User: The target is a subtilisin-like serine protease from Aeropyrum: MTAGIRLYRVYYSTYNDDVHSRIVEELRSRFGVEVRDHRSTVVREFRFVEVLLGEPGREAEIEEAVKSHGDSVFGVKVEWIDTTR

The starting binder is a nanobody: QVQLQESGGGLVQPGSSLRLSCAASGFTSDDYQDHWVRQAPGKGPEWVSIIDGKTGEINYATSVKGRFSISRDNPSKTLYLQMNSLRPEDSAVYYCARIDFGDTEGETSPFDFAYRGQGTQVTVSS

How does it sit?

Expert: Structures and outcomes here all come from computer prediction, not experiment. With each chain numbered sequentially, the binder's CDR3 sets F101 and P110 against target Y11, I99 and F113 against target F46, and F111 against target H38 and F48. Binder W47 and I50 meet target F74 and G75, and binder D31 pairs with target K77.

User: Label F101H/F111L/A114L as gain, loss or neutral. Binder F101 rests on target Y11 and K77, F111 on H38 and F48, and A114 grazes V42.

Expert: A predicted loss. No reliable pose emerges, so contacts cannot explain it.

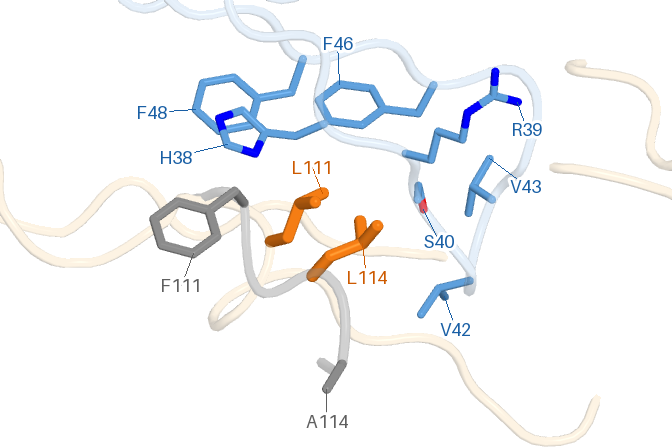
F111L/A114L near target H38, V42 and F48, with old side chains gray, new ones orange and target residues blue. Dashes in these pictures mark polar contacts in a single prediction; the discussion ignores those that don't recur across predictions.

User: Tell me plainly whether H35M/F101V helps or harms. Besides F101, it replaces CDR1's H35, which brushes target S13.

Expert: It harms predicted binding, leaving the pose uncertain. Valine may cover target Y11 poorly, though either change could be responsible.

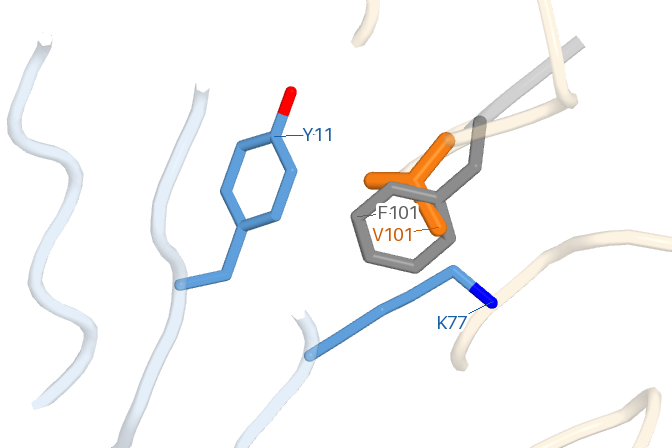
F101V overlaid on the earlier pose, beside target Y11 and K77.

User: Does F101S/P110L/F111W compromise binding? These CDR3 residues cover target Y11, K77, H38 and F48.

Expert: Yes, it is predicted to. No dependable pose remains, perhaps because both rings against target Y11 disappear.

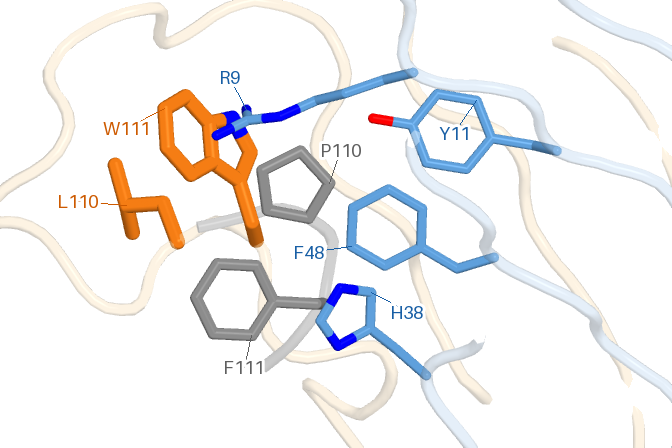
P110L/F111W overlaid on the earlier pose, near target Y11, H38 and F48.

User: Before I order Q33K/F101S/F113M, does it hurt? Binder Q33 skims target G75 and K77, while F101 and F113 cover target Y11, K77 and F46.

Expert: Yes, predicted binding suffers. The placement is unresolved, but lost aromatic packing or repulsion from target K77 could contribute.

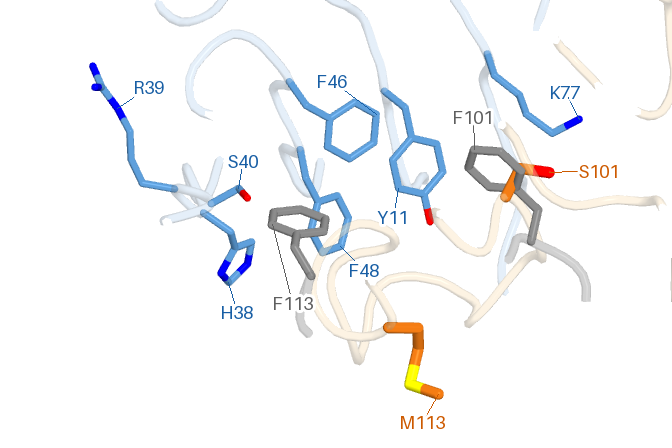
F101S/F113M overlaid on the earlier pose, near target Y11, F46 and K77.

User: Does D31Y/F101Q favor binding or disfavor it? Both old residues contact target K77, D31 through a salt bridge.

Expert: The prediction disfavors it and offers no trustworthy pose. Losing a charge pair and a ring together may be costly.

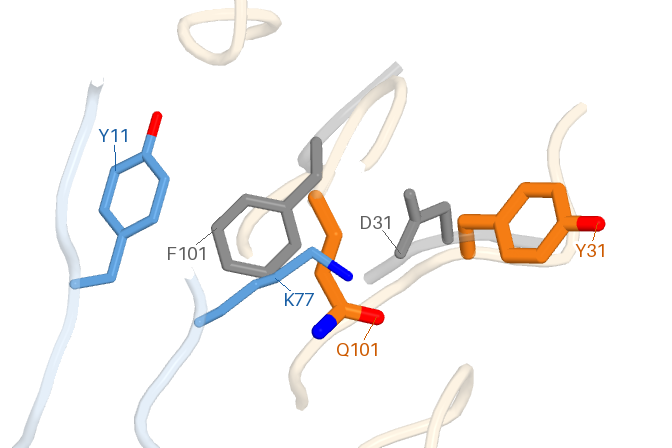
D31Y/F101Q overlaid on the earlier pose, beside target Y11 and K77.

User: Is N59L/A114F a gain, a loss or neutral? CDR2's N59 has no consistent contact, and binder A114 grazes target V42.

Expert: A computed loss, again without a settled pose. Phenylalanine might be too bulky there.

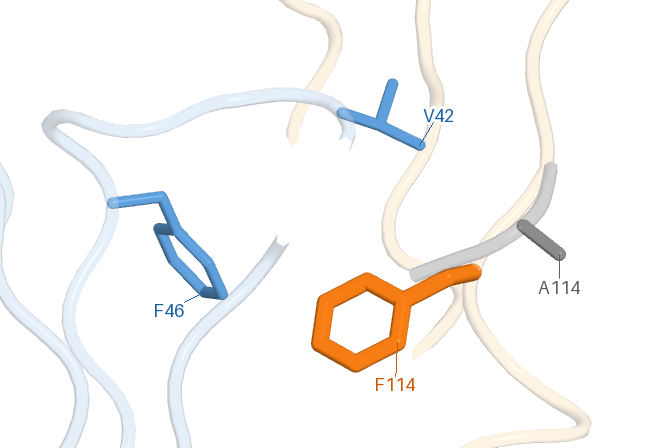
A114F overlaid on the earlier pose, near target V42 and F46.

User: Does D31T alone, replacing CDR1's salt-bridge partner for target K77, help or harm?

Expert: Neither, really, in the prediction. Binder T31 finds no lasting partner, while W47 gains target Y15. The bridge seems dispensable, which casts suspicion on F101Q in the earlier pair.

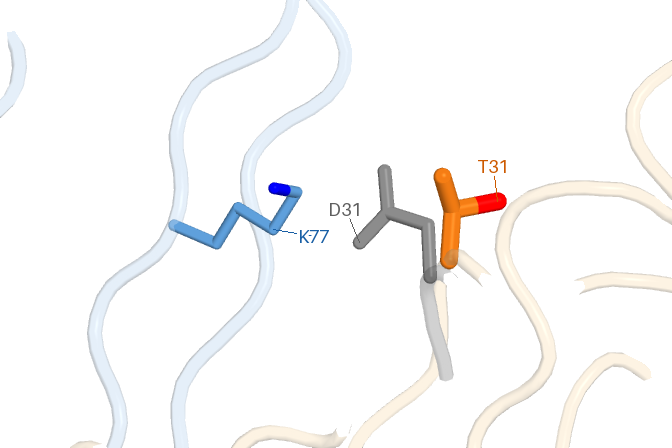
D31T beside target K77.

User: Does F111Y, adding a hydroxyl to the ring against target H38 and F48, compromise binding?

Expert: No, predicted binding roughly matches the start. Tyrosine keeps only target H38, suggesting that this ring's F48 contact adds little.

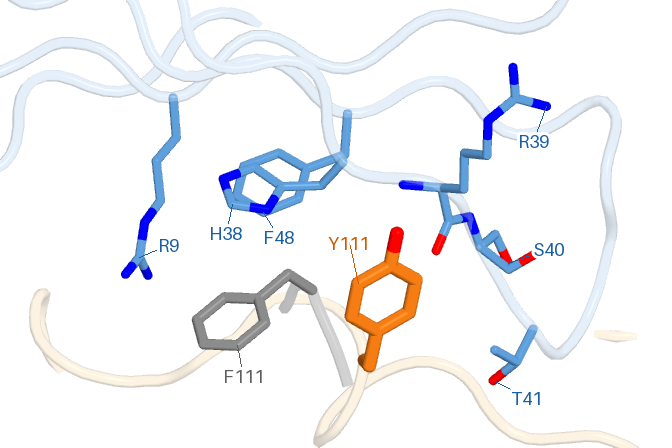
F111Y near target H38, S40 and F48.

User: Before ordering E57T/F113Y, should I expect harm? CDR2's E57 lacks a stable contact, and binder F113 leans on target F46.

Expert: No, it is modelled as essentially neutral. Neither new residue holds a contact, and binder F111 loses target F48, so the F113 packing appears nonessential.

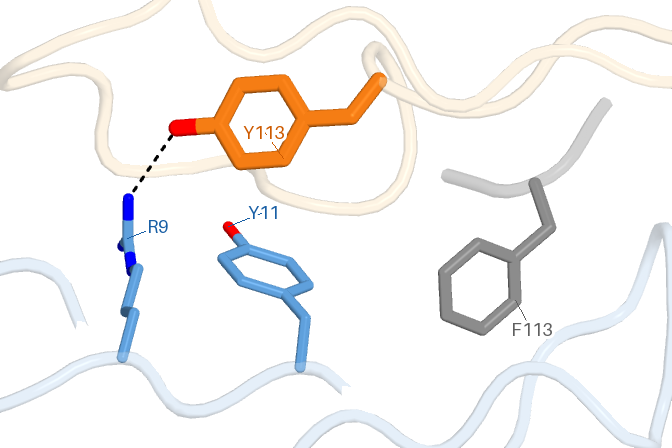
F113Y near target R9 and Y11, with the old binder overlaid on the new pose.

User: Is A97S/F101R favorable or unfavorable? Binder A97 has no regular partner, and F101 lies on target Y11 and K77.

Expert: Unfavorable, as predicted, with no clear pose. Arginine might repel target K77. The start remains the best design so far.

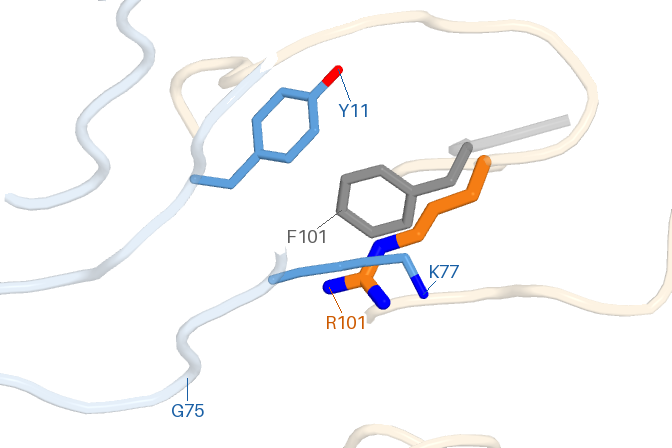
F101R overlaid on the earlier pose, near target Y11, G75 and K77.

User: How would you label F111D, which swaps the ring on target H38 and F48 for a small acid?

Expert: A predicted gain, and it carries forward. The pose shifts: binder D111 nestles against the target's S40–V42 loop, hydrogen-bonding to S40, T41 and the T41 backbone. Those hydroxyls and backbone amides probably suit a carboxylate. Binder P45, W47 and I99 also gain target R44, Y15 and V43, respectively.

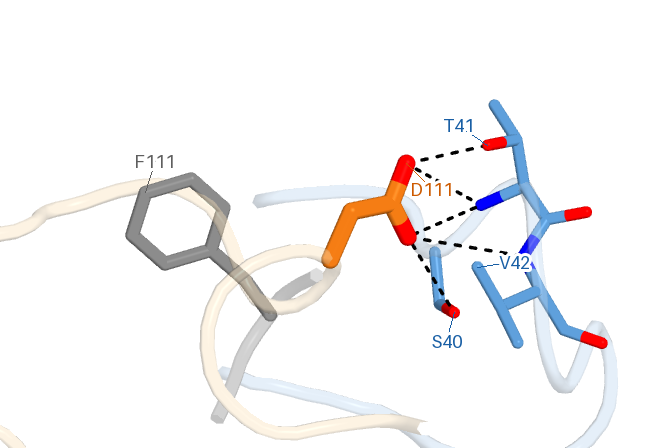
F111D near target S40, T41 and V42, with the old binder overlaid on the new pose.

User: Plainly, does T104W/D111H/A114L help or harm? Binder T104 makes a backbone hydrogen bond to target R9, D111 grips that loop, and A114 sits on target V42.

Expert: It harms predicted binding greatly. Binder W104 lies on target R9 and L114 keeps V42, but H111 merely brushes target R39 and T41. The loop hydrogen bonds and the three packing contacts just gained elsewhere vanish. Losing the carboxylate is the likeliest cause, though it is not isolated.

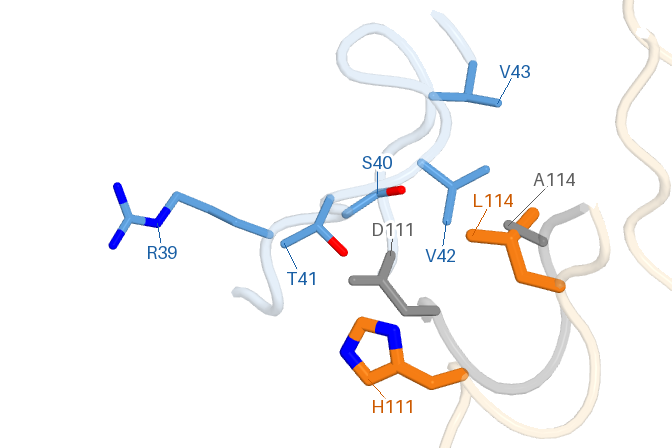
D111H/A114L along target R39 to V43.

User: Does H35L/I50T/A114L compromise the best design so far? Binder H35 skims target S13, while I50 and A114 rest on target F74 and V42.

Expert: Yes, computed binding weakens. Binder L114 reaches target V43 and F46, but L35 only grazes V43, and T50 hardly meets F74. Binder I99 and F101 lose target V43 and F46, respectively, so the larger L114 may displace its neighbors.

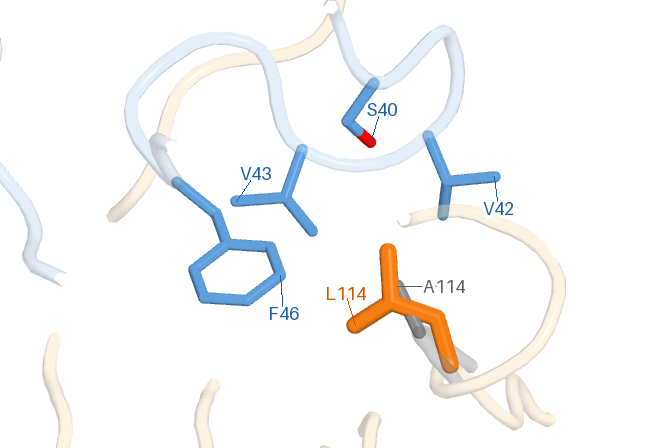
A114L near target V42, V43 and F46.

User: Before T108S/S109D/F113I goes on the order sheet, does it hurt? Binder T108 lightly touches target R9, H38 and F48, S109 skims F48, and F113 now covers Y11, F46 and F48.

Expert: No, it is actually predicted to help, and all three changes stay. Binder S108 makes a backbone hydrogen bond to target H38, D109 has no persistent contact, and I113 keeps target F46 and F48. Binder H35 and W47 add hydrogen bonds to target E45 and Y15. Smaller side chains at 108 and 113 may let CDR3 settle closer.

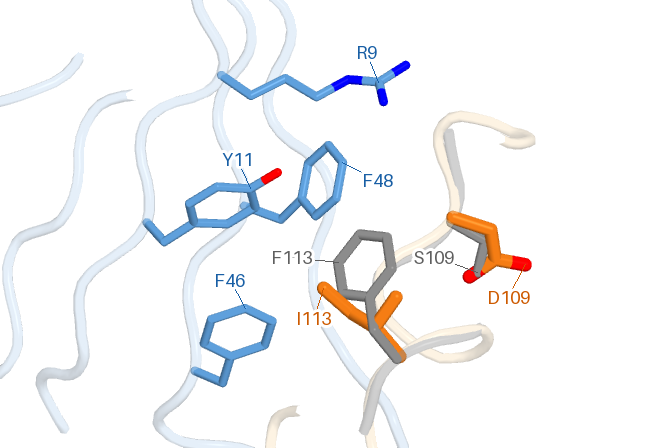
S109D/F113I near target R9, Y11, F46 and F48.

User: Does G106S/P110D favor binding or disfavor it? Binder G106 has a backbone hydrogen bond to target R9, and P110 nestles among target H38, R39, S40, F46 and F48.

Expert: It strongly disfavors predicted binding. Binder S106 keeps the bond, but D110 disengages. Although binder D112 picks up target S40 and T41, binder H35 and P45 lose target E45 and R44. A charged residue probably cannot replace proline's rigid, nonpolar ring against this aromatic patch.

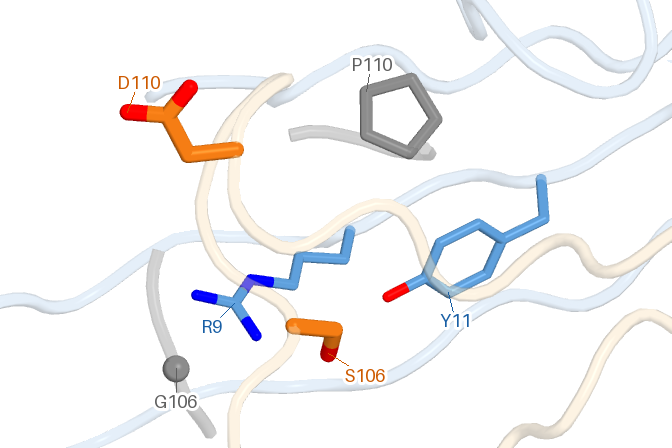
G106S/P110D near target R9 and Y11, with the old binder overlaid on the new pose.

User: Gain, loss or neutral for N59G/E107V? Binder N59 just reaches target D71 and F74, and CDR3's E107 grazes target R9.

Expert: A large predicted gain, and both changes are kept. Binder V107 presses on target F48 and makes a backbone hydrogen bond to R9, while G59 skims target F74. Binder E57 gains a hydrogen bond to the target's G75 backbone, though H35 and W47 lose theirs. Valine plausibly extends the hydrophobic contact and glycine may make room for CDR2, but their effects are not separated.

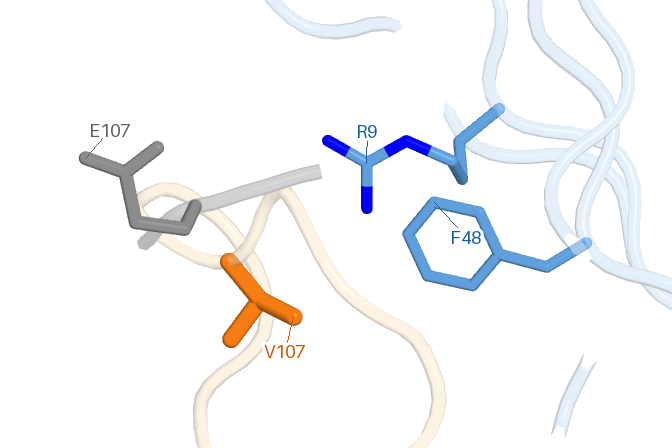
E107V beside target R9 and F48.

User: Which design is best overall, and what does this target want?

Expert: The best carries N59G/E107V/T108S/S109D/F111D/F113I and is predicted to bind far better than the start: QVQLQESGGGLVQPGSSLRLSCAASGFTSDDYQDHWVRQAPGKGPEWVSIIDGKTGEIGYATSVKGRFSISRDNPSKTLYLQMNSLRPEDSAVYYCARIDFGDTEGVSDPDDIAYRGQGTQVTVSS

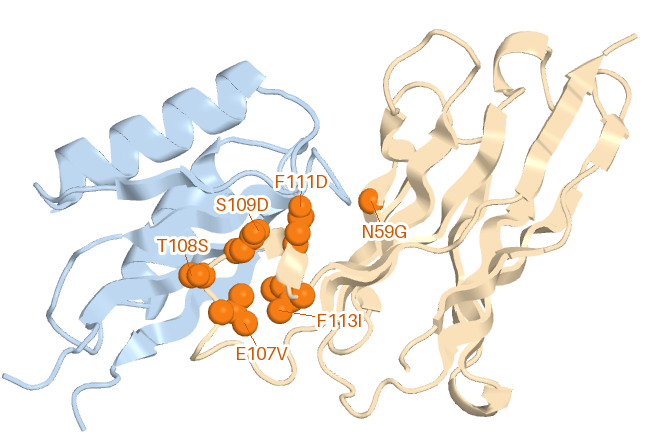
The final complex, with the target pale blue, the binder pale orange and changed side chains as orange spheres.

The predictions favor a nonpolar CDR3 face over the target's aromatic strand residues: binder F101 on target Y11 and F46, I99 on F46, P110 on F46 and F48, and V107 on F48. Beside it, they favor aspartate at binder 111 for the target's S40–V42 loop, the only gain traced to a single change. Binder W47 and I50 cover target F74, while D31's salt bridge looks optional, at least in the starting pose.

They disfavor variants that replace binder F101, P110 or D111, or enlarge A114, although each of those warnings rests on trials with several changes at once.